User: The target is a putative lipoprotein from Staphylococcaceae: MKKWCVLLLSIMFLLAACGQKYDTEINEVTKLEKADRDNSKKVDRKNSNFYVYEGGNVIVMSYQSLAGGTSIRSHLYKKNETTDKYEEDRNINAKKYMKNNEPDYKEENLKE

The starting binder is an antibody Fv: VH: EVTLKESGPALVKPTQTLTLTCTFSGFSLSTSNMAVGWIRQPPGKALEWLANIYSDDEKVYNPSLKNRLTISKDTSKNQVVLTMTNMDPVDTATYYCARTAYSTYDVWGQGTMVTVSS VL: DIQMTQSPSSLSASVGDRVTITCLASEDIITYLAWYQQKPGKAPKLLIYAASVLQSGVPSRFSGSGSGTDYTLTISSLQPEDFATYYCQQTFYKNRTFGGGTKVEIK

Predicted complex (target, then binder):
Amino acid sequence: MKKWCVLLLSIMFLLAACGQKYDTEINEVTKLEKADRDNSKKVDRKNSNFYVYEGGNVIVMSYQSLAGGTSIRSHLYKKNETTDKYEEDRNINAKKYMKNNEPDYKEENLKE
Amino acid sequence: EVTLKESGPALVKPTQTLTLTCTFSGFSLSTSNMAVGWIRQPPGKALEWLANIYSDDEKVYNPSLKNRLTISKDTSKNQVVLTMTNMDPVDTATYYCARTAYSTYDVWGQGTMVTVSS
Amino acid sequence: DIQMTQSPSSLSASVGDRVTITCLASEDIITYLAWYQQKPGKAPKLLIYAASVLQSGVPSRFSGSGSGTDYTLTISSLQPEDFATYYCQQTFYKNRTFGGGTKVEIK
């Protein structure tokens, strides 16, 4: 088991594609959204879904509404290609964007 | 070319309400990820951010002033209006409007000086 | 509320000097920081955004660096037109806090 795990991990490490794709980008978007929600501890990566589009240019973060109830809030972030920094784009309806576009990558942590 | 210009009274008496208008051209607040903000600067002092209004009508205010500030827009006129209640001599400043794209103020108006005195 | 502390509040320098201005954020702002230049009687002008990216038309003698809470604006060889007041601004929170400014004066 341990010897085989070491060999398999080496192969997967060499492929690099098996690493968490968009890990840095998702962490950045999470920090930005958390800051926008007054640093709420309820807004974090492990309680959110992420949908990555356009090779990382667009990320939608979805999480359960903080106002109570069961509604899901979705926020769309766009990357500035010059800086690789994200900013929320409120002029794009996030849920409509998700319906009309296929993600390149997704991470779904919301329970249900 | 993107331009912004502030207009409003040069003199306001204490307790009165200040109304400032930012008229802009070369962009629209109906397009994605644009905002107009207001920043003031008392003579010889630092810049102080006041408020932003986004194209989706989200409004963000300086927390220390939020009870005195109201920001609104008229997209058809390319205007943003700032109202500040209960003016005091310490509010004497140059008031700027500026456009932000992607979090920074990349184009500024020339500023308008507002003096608050009896 | 996040606080942005600039230092020094003023400095005197000669043409050709290397000038360094610092900006300290009270919280990690992960390079969401801008620098502005302001000359007397004029509106501020954006120099640098995302901590290190020069705005179009800004001379290459200006540079920005830093991470976390600590950020620096450097002018590698000060020119006569660079005597101005410089402001940092955090762009991480939507309440866009400015630093207190650094006045660069002729020695």

Where is the site?

Expert: It covers a helical stretch from Glu28 to Asp36, the adjoining loop, and strands and loops from Asn80 to Asn91. Every structure and outcome here reflects a computed view of the interface, not a lab measurement. H: and L: mark the binder's heavy and light chains, unprefixed residues are the target's, and numbering is sequential along each chain.

User: How does binding shift, if at all, with H:N33R and H:D56E?

Expert: It is predicted to shift downward, so the starting design remains the current lead. H:Asn33 in CDR-H1 rests on Asp89 and hydrogen-bonds to Asn91 through its backbone, while H:Asp56 in CDR-H2 lies against Arg90. The longer replacements may crowd this loop, but the variant has no reliable pose to check.

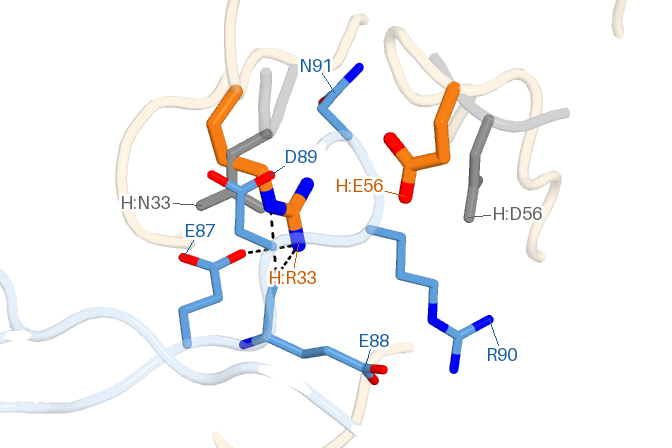
H:N33R and H:D56E near Asp89, Arg90 and Asn91, with old side chains gray, new ones orange and target residues blue. Each close-up shows one of several predicted models, with close polar atoms joined by dashes; some don't hold up in repeat predictions, and the text doesn't count them.

User: Would H:T31G with L:K94H hold the target more firmly?

Expert: No, far less firmly in the prediction, and both are dropped. H:Thr31 in CDR-H1 only grazes Asn91, but L:Lys94 in CDR-L3 forms salt bridges with Asp36 and Glu88. The variant cannot be placed confidently; mostly neutral histidine may suit that acidic patch poorly.

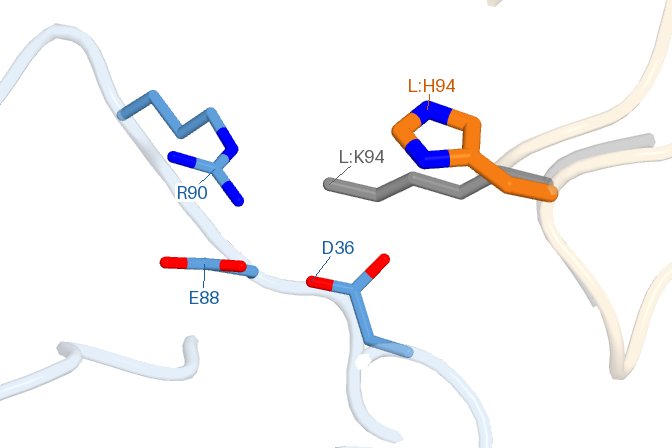
L:K94H laid onto the earlier design's pose, beside Asp36, Glu88 and Arg90.

User: Gain, loss or no change from H:Y102S with L:T31G?

Expert: A predicted gain, and this becomes the current lead. In CDR-H3, H:Ser102 trades tyrosine's contacts with Glu87 for a hydrogen bond to Asn80. In CDR-L1, L:Gly31 gives up threonine's hydrogen bond to Lys85, which now meets L:Ala50. Smaller residues may let the loops settle better, although L:Lys94 loses its Glu88 bridge.

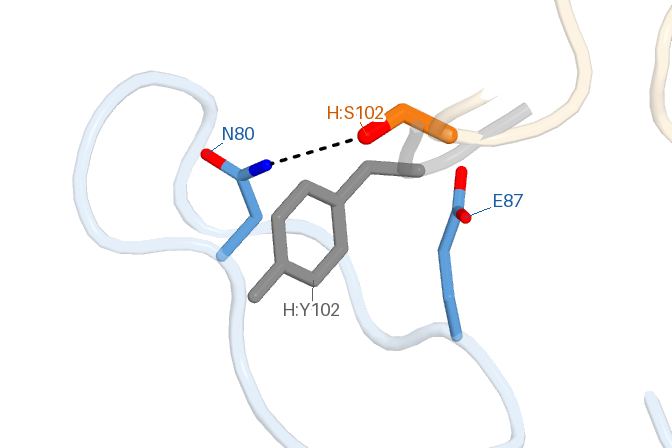
H:Y102S beside Asn80 and Glu87.

User: Are H:S103R and L:Y93F expected to increase affinity?

Expert: Yes, an increase is expected, and both carry forward. H:Ser103 only brushes Glu87, whereas arginine reaches Asp36 to form a salt bridge. L:Phe93 stays against Ala35 but, lacking the hydroxyl, loses the hydrogen bond to Asn39. The new charge pair may help, though this round isolates neither mutation.

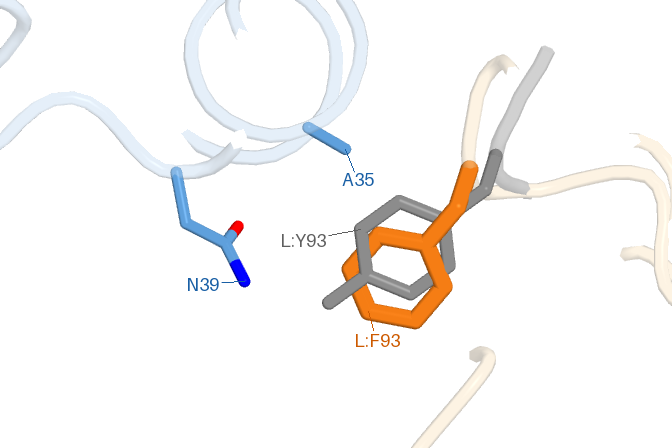
L:Y93F beside Ala35 and Asn39.

User: Do L:G31V and L:Y32W reduce the binder's hold?

Expert: No, the modelled hold is about the same, and the current lead stays. Valine, like glycine, hardly reaches Lys85. Tryptophan preserves L:Tyr32's packing against Leu32 and Lys85 but not its hydrogen bonds to Glu28 and the Tyr86 backbone. L:Ile30 and L:Ala50 lose contacts too, so perhaps the broader ring compensates.

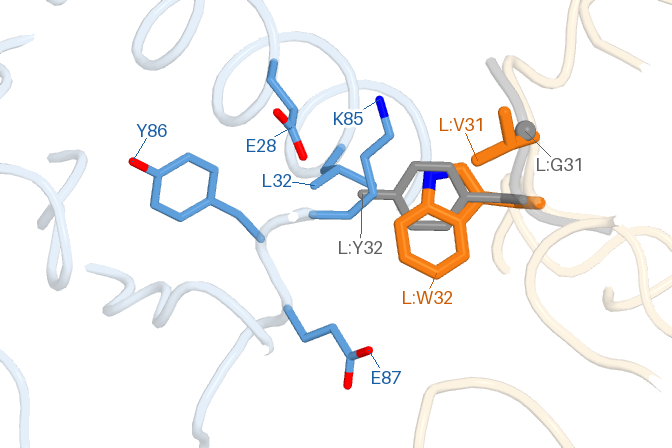
L:Y32W and L:G31V near Glu28, Leu32, Lys85 and Tyr86.

User: How does binding shift with L:Y32K and L:F92L?

Expert: Sharply downward in the prediction, so neither is kept. L:Tyr32 lies against Leu32 and Lys85, while L:Phe92 covers Lys31, Leu32 and Ala35 on the helix. No dependable pose emerges without these rings, suggesting that this largely nonpolar surface needs aromatic cover.

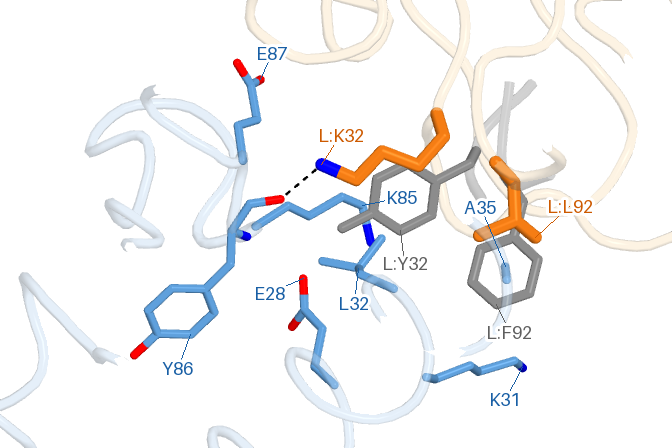
L:Y32K and L:F92L near Lys31, Leu32, Ala35 and Lys85.

User: Would H:D56N with L:K94R give a firmer hold?

Expert: Yes, a firmer hold is predicted, making this the current lead. H:Asn56 still rests on Arg90 but gives up aspartate's salt bridge. L:Arg94 keeps the Asp36 packing and Asp38 salt bridge that lysine has by now, and adds a hydrogen bond to the Asp36 backbone. Arginine's extra donors may outweigh its closeness to positive Arg37.

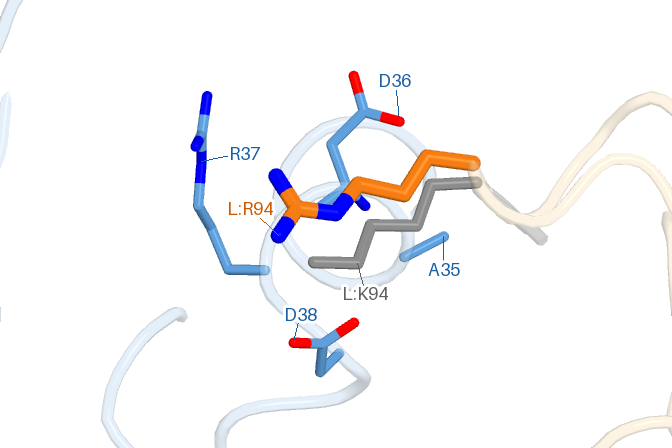
L:K94R beside Asp36, Arg37 and Asp38.

User: Gain, loss or no change from L:Y49W with L:F92W?

Expert: A large predicted loss, and both are discarded. Framework residue L:Tyr49 sits against Thr83, and L:Phe92 against the helix. The variant's placement is uncertain, but tryptophan may be too bulky at either spot or both.

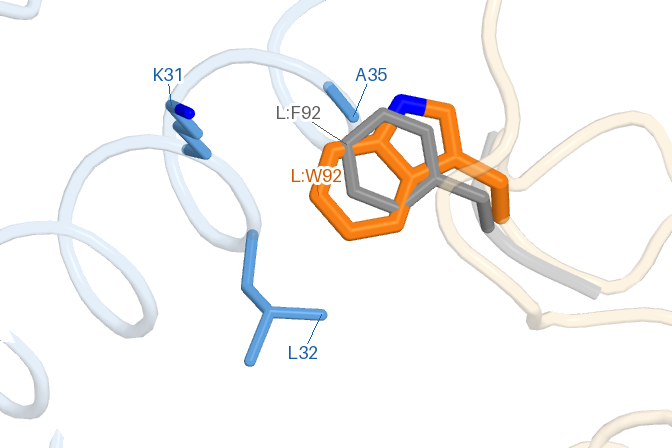
L:F92W beside Lys31, Leu32 and Ala35.

User: Should L:Y32V with L:F92K increase affinity?

Expert: No, a large decrease is expected, so the current lead stands. With no trustworthy pose, the reasons are inferred: valine lacks tyrosine's reach toward Glu28 and Tyr86, and lysine replaces a ring with positive charge near Lys31 and hydrophobic Leu32.

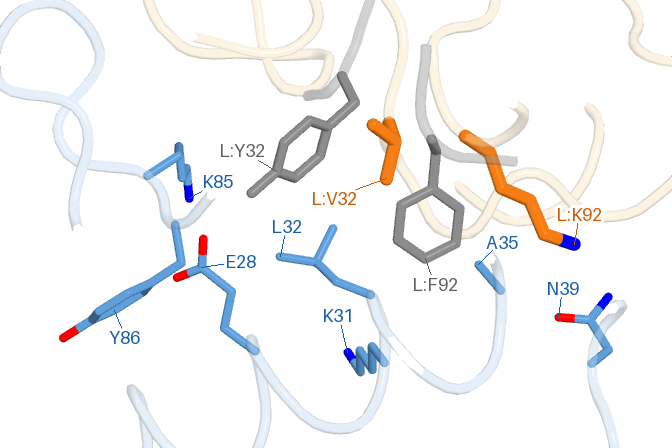
L:Y32V and L:F92K near Glu28, Lys31, Leu32 and Tyr86.

User: Do L:Y49F and L:F93P weaken the hold?

Expert: Yes, the predicted hold is much weaker, and neither is kept. L:Phe49 still meets Thr83 and L:Pro93 still meets Ala35. However, L:Arg94 loses its Asp38 salt bridge and approaches positive Arg90, despite gaining a backbone hydrogen bond to Asp36. Proline's constrained backbone may reshape CDR-L3.

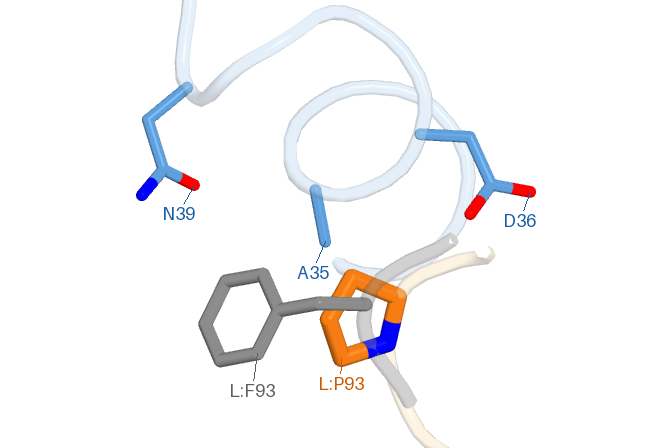
L:F93P near Ala35, Asp36 and Asn39.

User: Which way does binding shift, if at all, with H:S102K and L:A50Q?

Expert: Computed binding falls steeply, leaving the current lead unchanged. H:Ser102 hydrogen-bonds to Asn80 and Glu87, whereas lysine offers only a backbone bond to Glu87. In CDR-L2, L:Gln50 keeps alanine's packing and adds a hydrogen bond to Thr83, but L:Tyr49 loses contact there. The longer side chains may fit poorly.

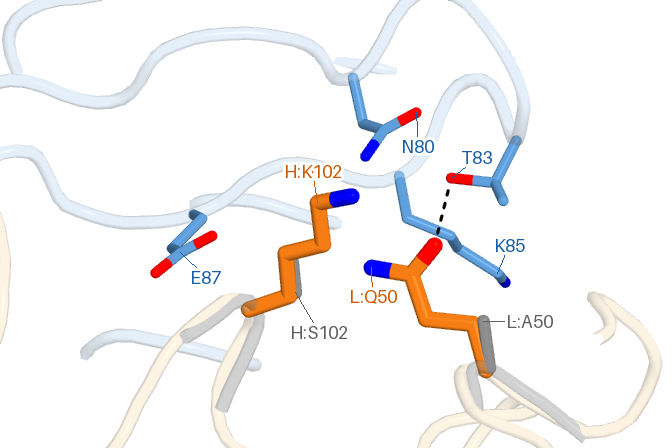
L:A50Q and H:S102K near Asn80, Thr83, Lys85 and Glu87.

User: Would the binder hold more firmly with H:V60A and H:T104S?

Expert: Yes, more firmly by prediction, and both join the current lead. Neither position, in CDR-H2 and CDR-H3 respectively, steadily touches the target before or after. H:Arg103 and L:Arg94 lose their salt bridges, and H:Glu58 approaches like-charged Asp36, so the contacts don't explain this gain.

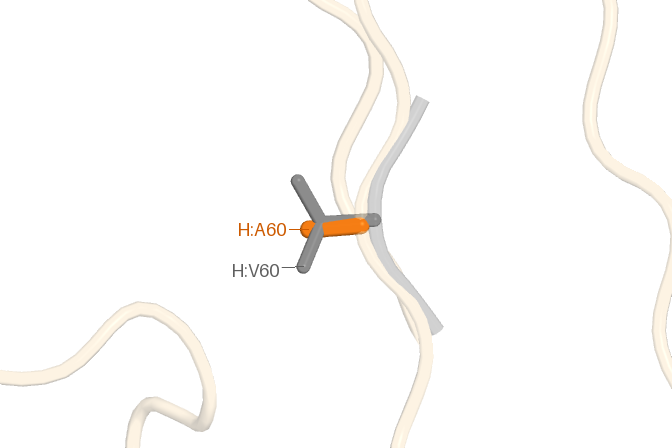
H:V60A, with no target residue close enough to draw.

User: Gain, loss or no change from H:Y54W with L:I30E?

Expert: A large computed loss, so both are dropped. H:Tyr54 leans on Arg90, and the backbone of L:Ile30 hydrogen-bonds to Lys85. The variant has no convincing pose; the larger ring or the new charge could disturb its own loop.

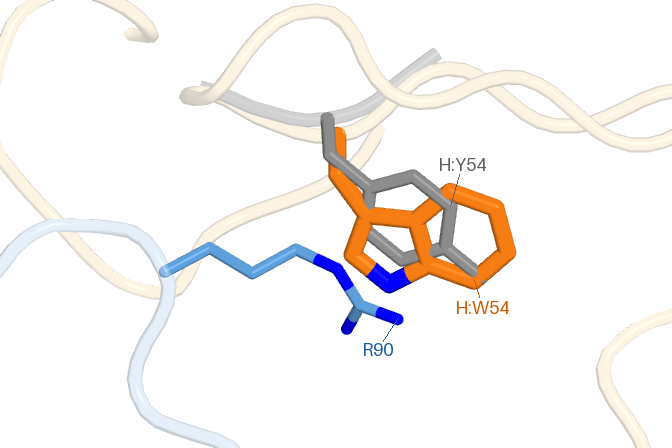
H:Y54W laid onto the earlier design's pose, beside Arg90.

User: Is higher affinity expected from H:N33K with L:F92M?

Expert: No, a large decrease is expected, and neither carries forward. H:Lys33 gains a salt bridge to Asp89, but sits near positive Lys78 and loses asparagine's hydrogen bonds to the Glu88 and Arg90 backbones. L:Met92 keeps Lys31 and Ala35 but misses Leu32. Either mutation could be responsible.

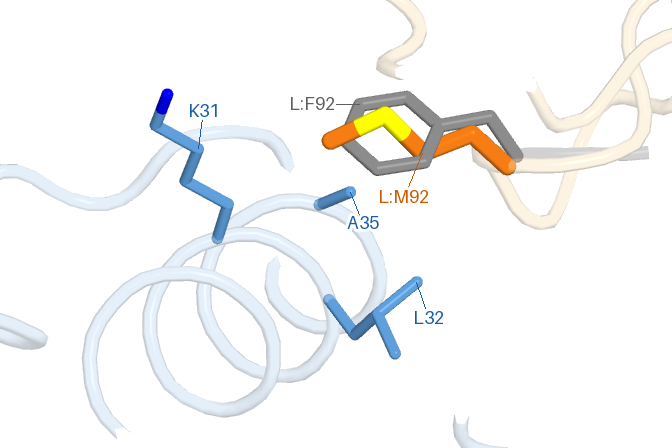
L:F92M beside Lys31, Leu32 and Ala35.

User: Do H:T100I and H:R103Q reduce the hold?

Expert: No, the predicted hold is essentially unaffected, and the current lead stays. Neither H:Thr100 nor isoleucine makes a lasting target contact. H:Gln103 lies against Glu87 as arginine does, suggesting that the charge is dispensable in this design.

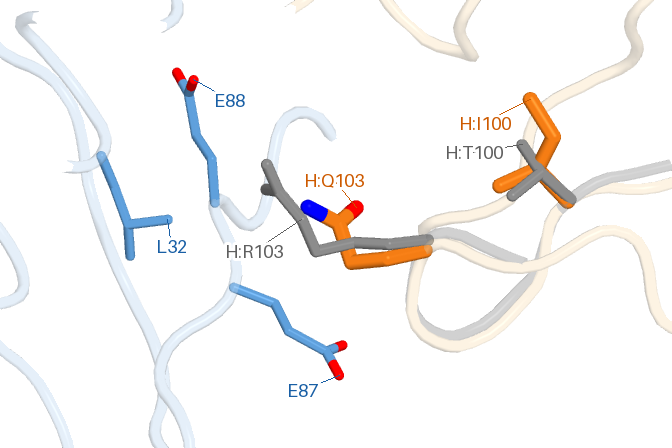
H:R103Q and H:T100I with Leu32, Glu87 and Glu88.

User: How does binding shift with H:N56D and L:G31H?

Expert: Far downward in the prediction, so both are rejected. H:Asp56 regains its salt bridge to Arg90. L:His31, like glycine, only skims Lys85, but L:Ala50 loses its packing there. Histidine may crowd that corner, although the same contact disappears harmlessly in the L:G31V round, so the cause is unclear.

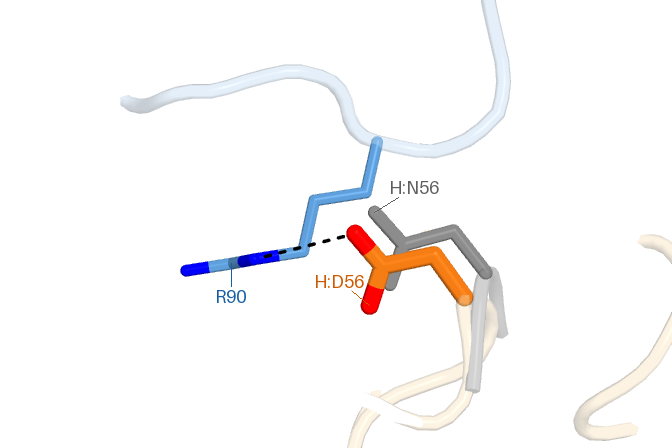
H:N56D beside Arg90.

User: Would H:S55Q with L:Y32W hold more firmly?

Expert: No, about as firmly as before in the model, so neither is adopted. H:Gln55, like serine, only grazes Arg90 and Asn91. L:Trp32 again loses tyrosine's hydrogen bonds, while covering Leu32, Lys85 and now Glu87. H:Arg103 leaves Glu87, and it and L:Arg94 regain their salt bridges, perhaps balancing the losses.

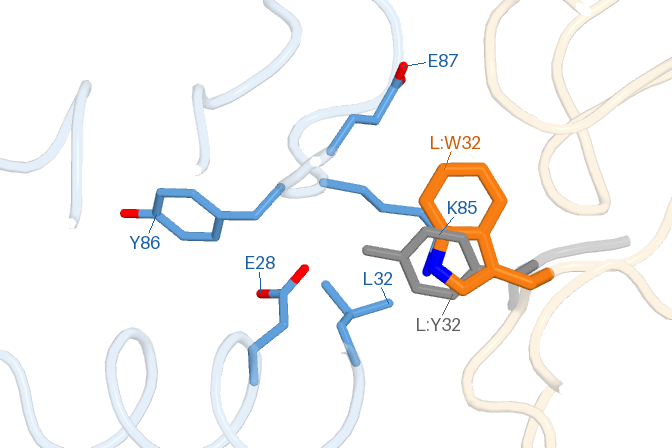
L:Y32W near Glu28, Leu32, Lys85 and Glu87.

User: Which design is best overall?

Expert: The current lead, predicted to bind far better than the start, with a confidently modelled interface. It carries H:D56N, H:V60A, H:Y102S, H:S103R, H:T104S, L:T31G, L:Y93F and L:K94R: VH: EVTLKESGPALVKPTQTLTLTCTFSGFSLSTSNMAVGWIRQPPGKALEWLANIYSNDEKAYNPSLKNRLTISKDTSKNQVVLTMTNMDPVDTATYYCARTASRSYDVWGQGTMVTVSS VL: DIQMTQSPSSLSASVGDRVTITCLASEDIIGYLAWYQQKPGKAPKLLIYAASVLQSGVPSRFSGSGSGTDYTLTISSLQPEDFATYYCQQTFFRNRTFGGGTKVEIK

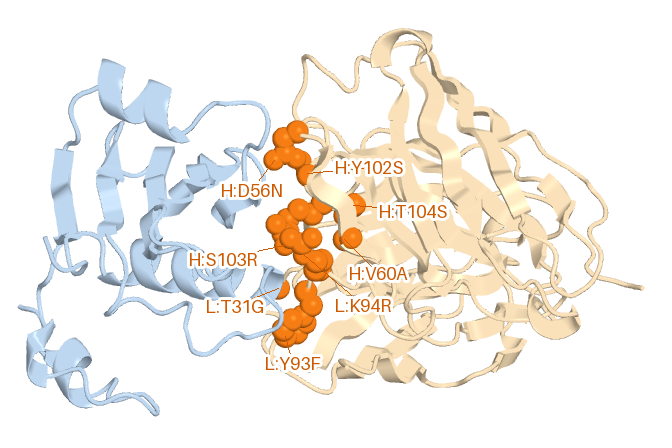
The final complex, with the target pale blue, the binder pale orange and side chains that differ from the start as orange spheres.

User: What does this target want from a binder?

Expert: The predictions favor aromatic cover on the helix: L:Phe92 over Lys31, Leu32 and Ala35, L:Phe93 against Ala35, and L:Tyr32 or tryptophan across Leu32 and Lys85. They favor L:Arg94 donating a hydrogen bond to Asp36, H:Asn33 bonding to the target's backbone, and H:Tyr54 and H:Asn56 against Arg90. Near Asn80, Thr83 and Lys85, they lean toward small residues: H:Ser102, L:Ala50 and L:Gly31. Smaller side chains away from the contacts, H:Ala60 and H:Ser104, also fare well together.

They disfavor variants that replace L:Phe92, remove the ring of L:Tyr32, lengthen H:Asn33 or swap L:Phe93 for proline, and an added salt bridge is no guarantee of a gain. Because the mutations come in pairs, each single-position preference remains an inference.